The target is a flagellar protein from Heliorestis convoluta.

Target sequence: MNVKNCASCHTLFFNPIRSQILCPQCKEDEEINLGKVHTFLNNHQDASLLDVVMETGISESQIRRYIEEGRIDTTSFTGLELNCQICGLPIKTGNRCSRCSDELKKEFQIAYLNLSRKDSNNKL

Starting minibinder sequence: SDELYEFFKRQVDFNYDRDKYIISELAQDDEPLDEEIYEEAREYMADKFGLDEIPMSEEEAREVVEMFVRLVREKRRQQ

A model of the two together, with the target as the first chain:
């Protein structure tokens, strides 16, 4: 028996389908939001991601998720192309290109290892 | 000085408005840290920083995640 918290509203719900992360209400709201986005884009085919956010009130992260899931046809709406948050180069998915992601992970690893070495030094 | 603390502070400052919805949900004022928020933070840090690519105990991982969440909460209070 799978009881889960909704990823959006955090309300507990019975989840009979493993891939279902949203409660029924939030799932319905998602379809309404997609409809708003498609309606706006059909009238503004060159709109940017920011334009969609400003008009629909739907968050940038939610719209990026719609694009990543293929729920929005980006071949028709080229203004929605994704760009790396760090360097600005075009990317197909996510928020960062592979190079910037690898550099960020390396920087974290170095910072963690330096802290770990200091903390373990001479505890006697 | 604390290199990890300073790294996270820079990352929170950079990402706060770029990952706004995920970051704001991580900043809920629960004490102790809500397990659902902890898992979301851990997943975010695994994706962004490669947290799961570094061998560390579960206790160490929790401490690292809690440090990040504390800095997120500090950033929210400044808004």
């Amino acid at each position: 028996m799978n009881v889960k918290n909704c990823a959006s509203c955090h309300t507990l719900f019975f989840n009979p389908i493993r891939s279902q992360i949203l409660c029924p209400q939030c799932k319905e709201d998602e379809e309404i939001n997609l409809g708003k986005v498609h309606t706006f884009l059909n009238n503004h085919q060159d709109a940017s991601l920011l334009d969609v956010v400003m008009e629909t009130g739907i968050s940038e992260s939610q719209i990026r998720r719609y694009i990543e899931e293929g729920r929005i046809d980006t071949t028709s709406f080229t203004g929605l192309e994704l760009n790396c948050q760090i360097c600005g180069l075009p990317i197909k998915t996510g928020n960062r290109c592979s190079r910037c992601s690898d550099e960020l992970k390396k920087e974290f690893q170095i910072a963690y290892l330096n802290l770990s070495r200091k903390d373990s030094n001479n505890k006697l | 000085s604390d290199e990890l603390y300073e790294f996270f502070k820079r990352q929170v400052d950079f990402n706060y408005d770029r990952d706004k919805y995920i970051i704001s949900e991580l900043a809920q004022d629960d004490e102790p840290l809500d397990e659902e928020i902890y898992e979301e933070a851990r997943e975010y840090m695994a994706d962004k920083f490669g947290l799961d690519e570094i061998p560390m105990s579960e206790e160490e991982a929790r401490e690292v995640v809690e440090m990040f969440v504390r800095l997120v909460r500090e950033k929210r209070r400044q808004q």

All structures, and all verdicts on whether binding rises, falls or holds, are computed rather than measured.

Is predicted binding better after p.Glu36Asp and p.Pro55Val in the binder, or not? Not better; it is about the same. Asp36, in helix 2, gains a backbone hydrogen bond to target Arg18, while loop position 55 still only grazes target Tyr112. Binder Tyr21 meets target Arg65, but binder Asp19 loses its hydrogen bond to target Gln85, so gains and losses may cancel. The starting design remains the reference, the best so far, on which the next variant is built.

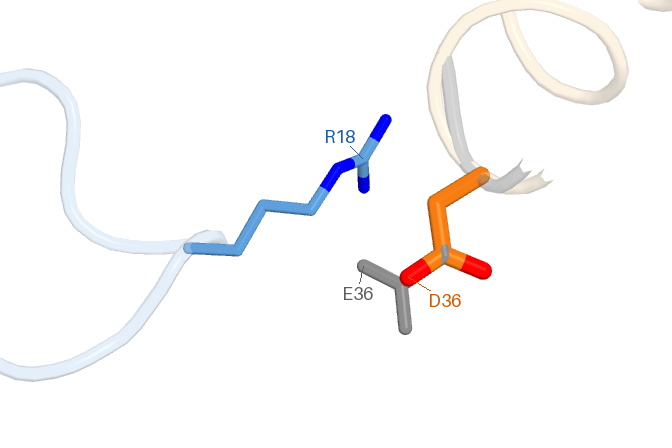
Binder p.Glu36Asp beside target Arg18, with the old side chain overlaid in gray, the new one in orange and the target in blue. Only one of the repeated predictions is pictured each time, with dashes for its possible hydrogen bonds; the text follows the consensus of the predictions, so the two can differ.

Are p.Leu4Gln, p.Phe8Tyr, p.Arg10Phe and p.Glu36Arg likely to make the binder stickier? No, it is predicted to be far less sticky, with no reliable bound arrangement. In the reference's helix 1, Leu4 and Phe8 lie against target Phe108, and Arg10 pairs with target Glu107. Adding polarity to that oily patch and removing the charge pair could both hurt.

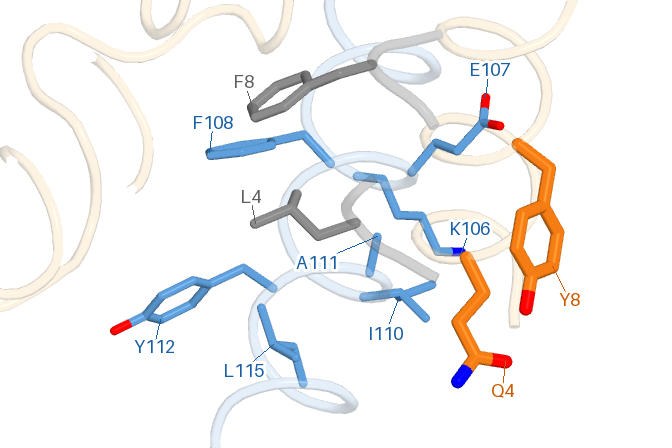
Binder p.Leu4Gln and p.Phe8Tyr on the earlier pose, near target Phe108 and Leu115.

Is the variant with p.Gln11Glu and p.Ser24His predicted to strengthen or weaken binding? It is predicted to strengthen it. In helix 1, Gln11 only brushes target Leu104, whereas Glu11 rests on it and forms a salt bridge with target Arg96. Ser24 has no lasting partner, but the larger His24 reaches target Ala7 and Ile21 and hydrogen-bonds to the backbone of target Asn5. The binder shifts, broadening its Phe14 contacts. Either change could be responsible, and both enter the reference.

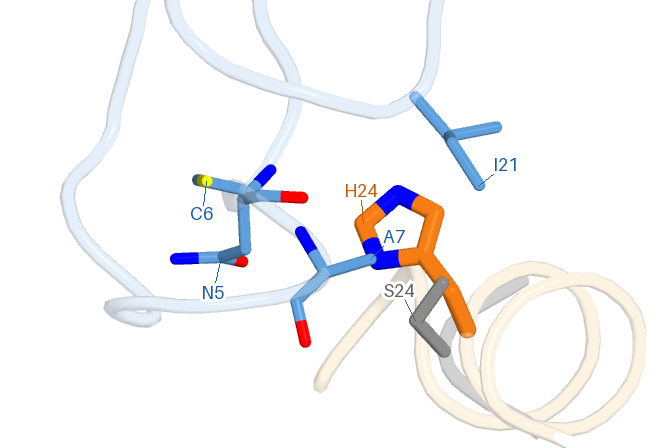
Binder p.Ser24His on the new pose, with target Asn5, Ala7 and Ile21.

Any predicted binding penalty from p.Phe14Gln and p.Phe49Met? Yes, a large one, and the binder cannot be confidently placed. The reference's Phe14, in helix 1, nestles among target Gln85, Ile86, Asn95 and Arg96, while its Phe49, in helix 2, covers target Leu104 and Phe108. Flexible side chains probably replace these broad rings poorly.

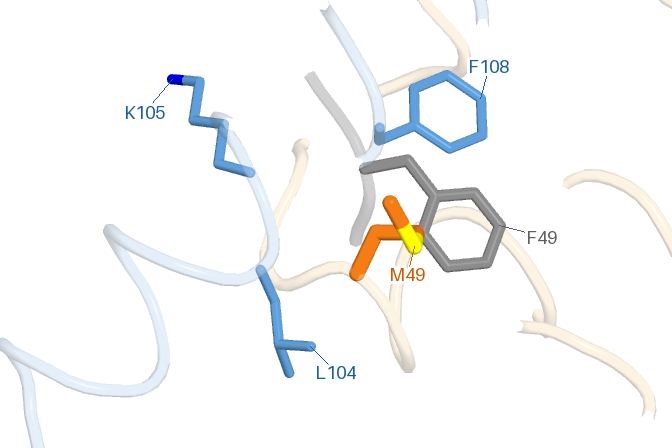
Binder p.Phe49Met with target Leu104, Lys105 and Phe108.

Is the computed effect of p.Phe7Ile and p.Arg18Glu on affinity positive, negative, or null? Positive. Reversing the charge at binder position 18, in helix 1, adds a salt bridge with target Arg64, despite target Glu68 nearby. Binder Asn15 and Tyr21 gain hydrogen bonds to target Asn95 and Arg65. Ile7 keeps the old ring's contact with target Glu107 but not with Leu104 or Phe108. The charge pair is a plausible cause, though it is not tested alone, and both changes carry forward.

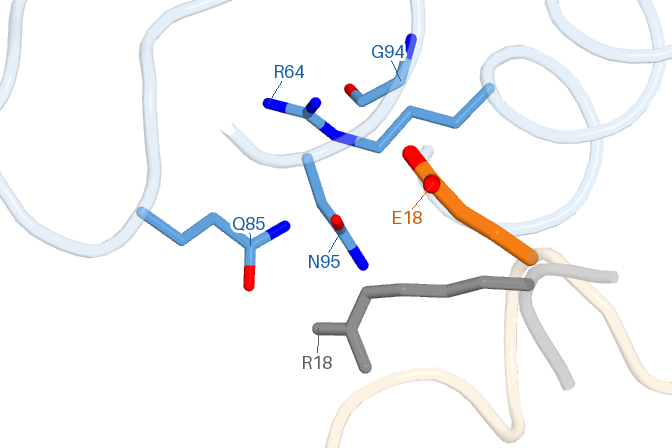
Binder p.Arg18Glu with target Arg64, Gly94 and Asn95.

Is modelled binding preserved with p.Asn15Asp and p.Phe49Val? No, it is greatly reduced, and no dependable complex emerges. Aspartate lacks the amide that may sustain binder Asn15's hydrogen bond to target Asn95, and valine is perhaps too short to span target Leu104 and Phe108 as the ring does.

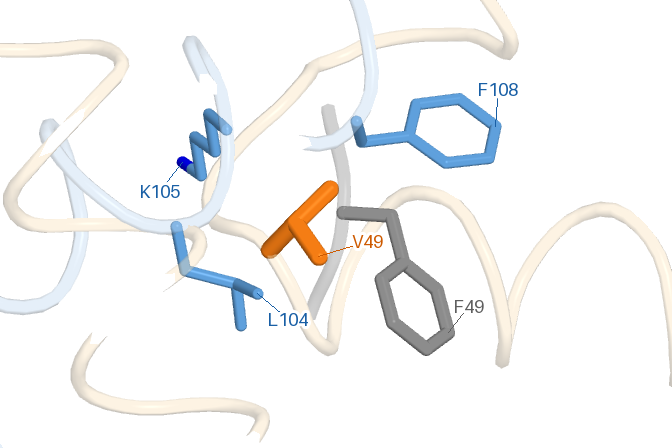
Binder p.Phe49Val on the earlier pose, near target Leu104 and Phe108.

Is predicted binding better after p.Arg10Asp, p.Asp29Tyr, p.Phe49Trp and p.Gly50Gln, or not? It is far worse, and the bound geometry is uncertain. Asp10 would face target Glu107 with a like charge in place of a salt bridge, and Trp49 may fit poorly against target Phe108. Binder loop positions 29 and 50 have little or no contact beforehand, but could share the blame.

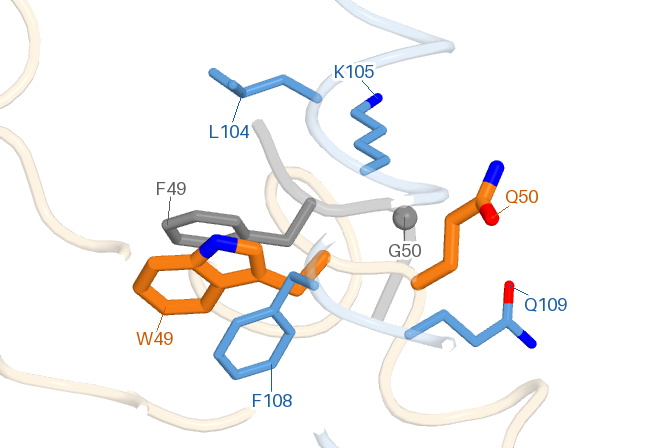
Binder p.Phe49Trp and p.Gly50Gln with target Leu104, Lys105 and Phe108.

Are p.His24Arg and p.Glu36Gln likely to make the binder stickier? No, it is expected to be less sticky. Arg24 hydrogen-bonds to the target backbone at Ala7 instead of Asn5, which binder Gln28 takes over. Gln36 touches target Arg18 but, being neutral, loses the reference's salt bridge to it. Either difference could explain the decline.

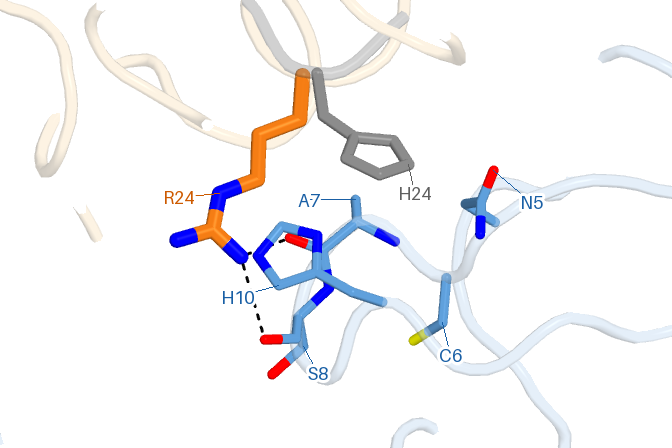
Binder p.His24Arg with target Asn5 and Ala7.

Are p.Lys48Phe and p.Phe49Trp predicted to strengthen or weaken binding? They are predicted to weaken it sharply, leaving no trustworthy placement. Binder Lys48 only skims target Leu104 and Lys105, and adjacent bulky rings on helix 2 may disturb the seat that Phe49 has on target Leu104 and Phe108.

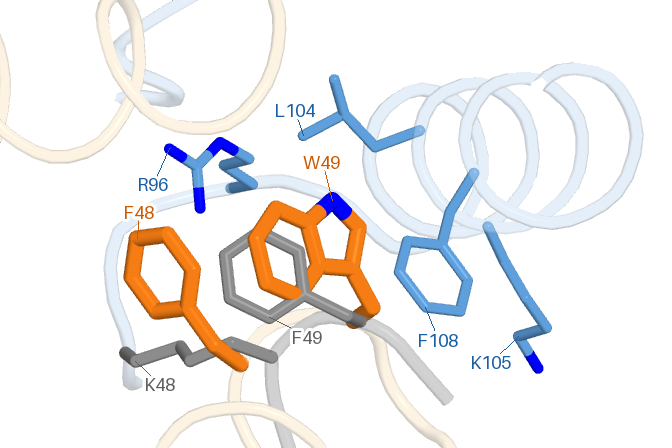
Binder p.Lys48Phe and p.Phe49Trp with target Arg96, Leu104 and Phe108.

Any expected binding penalty from p.Glu3Asp, p.Glu11His, p.Phe14Tyr and p.Glu25Pro? Yes, a heavy one. With no convincing complex, only the old contacts offer clues. Binder Glu11 and Glu25 form salt bridges with target Arg96 and Lys4, and their replacements lack the negative charge. Proline may also distort helix 1, which carries all these changes.

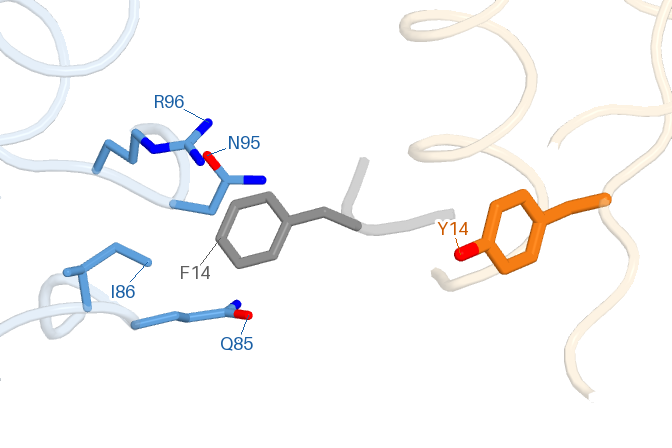
Binder p.Phe14Tyr on the earlier pose, among target Gln85, Ile86, Asn95 and Arg96.

Is the predicted effect of p.Ile7Val and p.Ile54Glu on affinity positive, negative, or null? Negative. Contacts alone do not explain it: Val7 still meets target Glu107, and loop residue Glu54 still meets target Phe108, Gln109 and Tyr112. One possibility is the cost of stripping water from a charge beside aromatic rings.

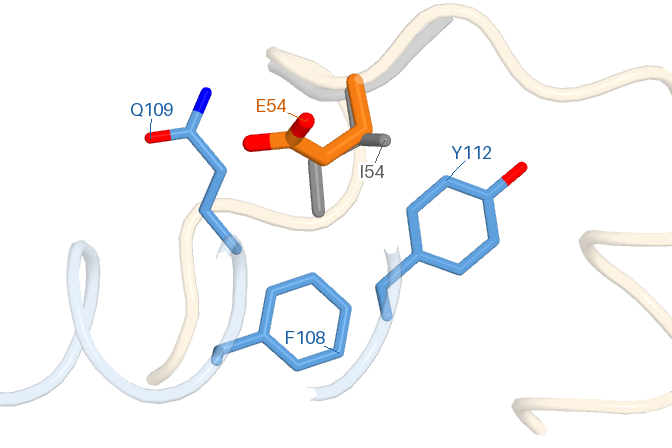
Binder p.Ile54Glu with target Phe108, Gln109 and Tyr112.

Is computed binding preserved with p.Arg10Met and p.Phe49Gln? No, it falls steeply, and where the binder sits is unclear. Methionine cannot keep arginine's salt bridge with target Glu107, while glutamine would bring a polar amide to the target's hydrophobic Leu104 and Phe108.

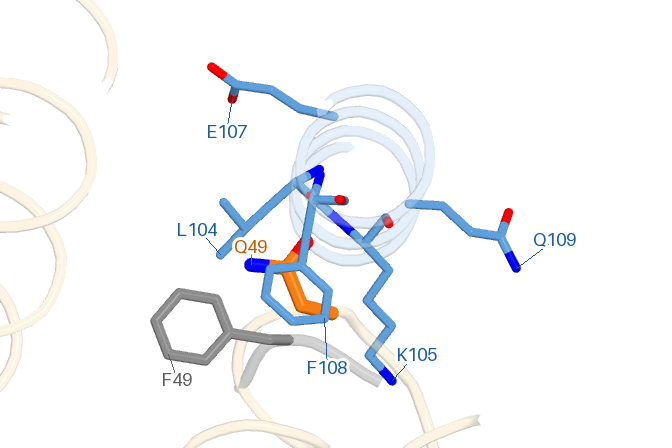
Binder p.Phe49Gln on the earlier pose, near target Leu104 and Phe108.

Is modelled binding better after p.Leu4Ile and p.Glu11Asn, or not? It is much worse. Asn11 stays against target Leu104 but loses the salt bridge with target Arg96, and Ile4 trades target Phe108 for Leu115. The binder shifts, and its Glu3 loses a hydrogen bond to target Asn114. Alongside the earlier gain with Glu11, this suggests that its charge matters, although Ile4 may contribute.

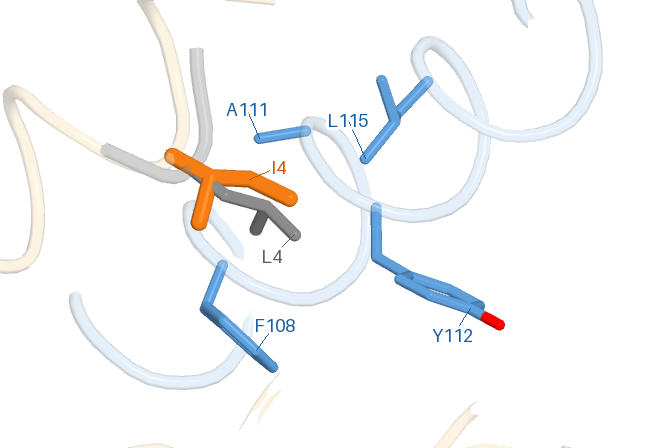
Binder p.Leu4Ile with target Phe108, Ala111, Tyr112 and Leu115.

Are p.Phe8Met, p.Glu25Arg, p.Ile37Thr and p.Gln79Leu likely to make the binder stickier? Yes, it is predicted to be stickier. In helix 2, Thr37 hydrogen-bonds to target Arg18, which isoleucine hardly reaches. Met8 keeps contact with target Phe108, and terminal position 79 still has no steady partner. Arg25 gives up the salt bridge with target Lys4 and lies against target Arg18 and Ile21. The new hydrogen bond and packing may outweigh the repulsion between arginines. All these changes join the reference.

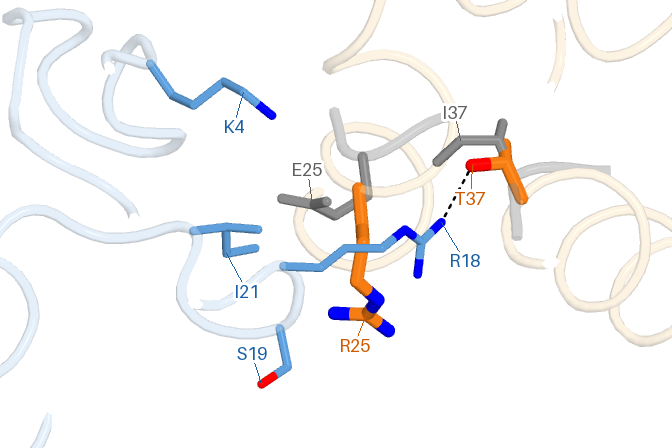
Binder p.Glu25Arg and p.Ile37Thr with target Lys4, Arg18 and Ile21.

Are p.Ser1Asn, p.Lys48Leu, p.Phe49Tyr and p.Leu51Gln predicted to strengthen or weaken binding? They are predicted to weaken it greatly. Leu48 and Tyr49 both settle against target Leu104, while binder loop positions 1 and 51 remain marginal. However, the binder shifts and its Phe14 leaves target Asn95 and Arg96, so local packing may come at a cost elsewhere.

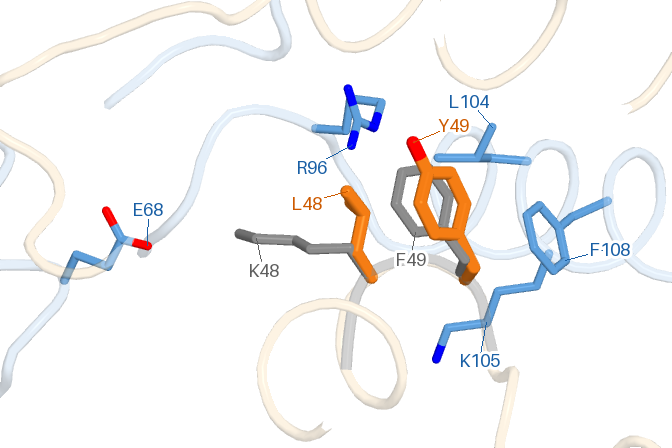
Binder p.Lys48Leu and p.Phe49Tyr with target Arg96, Leu104 and Phe108.

Any computed binding penalty from p.Glu40His and p.Phe49Trp? Yes, a severe one. His40, in helix 2, loses the salt bridge with target Arg18. Trp49 touches target Leu104 as well as Phe108, yet binder Glu18 loses a hydrogen bond to target Asn95. The missing charge, the larger ring or both may be responsible.

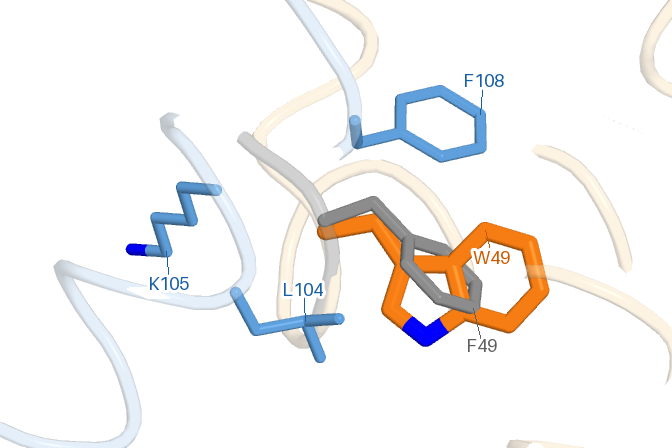
Binder p.Phe49Trp with target Leu104, Lys105 and Phe108.

The best design overall carries p.Phe7Ile, p.Phe8Met, p.Gln11Glu, p.Arg18Glu, p.Ser24His, p.Glu25Arg, p.Ile37Thr and p.Gln79Leu. It is predicted to bind far better than the starting design, with a confidently modelled interface.

Final sequence: SDELYEIMKREVDFNYDEDKYIIHRLAQDDEPLDEETYEEAREYMADKFGLDEIPMSEEEAREVVEMFVRLVREKRRQL

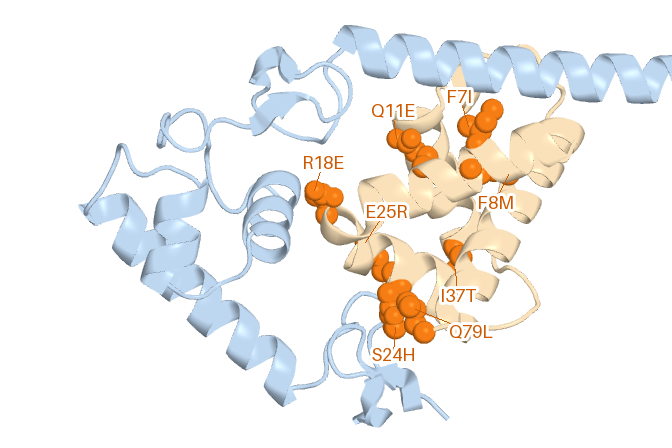
The final complex, with the target pale blue, the binder pale orange and side chains that differ from the start as orange spheres.

The predictions favor hydrophobic cover for target Phe108 and Tyr112, supplied by binder Leu4, Ile7, Met8, Phe49 and Ile54, along with binder Phe14 against target Ile86 and Arg96. They also favor complementary charges: binder Glu11 for target Arg96, binder Glu18 for target Arg64, binder Arg10 for target Glu107, and binder Glu36 and Glu40 for target Arg18. Hydrogen-bonding side chains suit binder positions 24 and 37, where histidine meets the backbone of target Asn5 and threonine meets target Arg18.

The predictions discourage removing those charges, putting polar side chains at binder positions 4 or 54, and replacing binder Phe14 or Phe49. Every variant lacking Phe49 fares far worse, even with another aromatic ring there. Because each change comes with others, these preferences are inferences from combinations.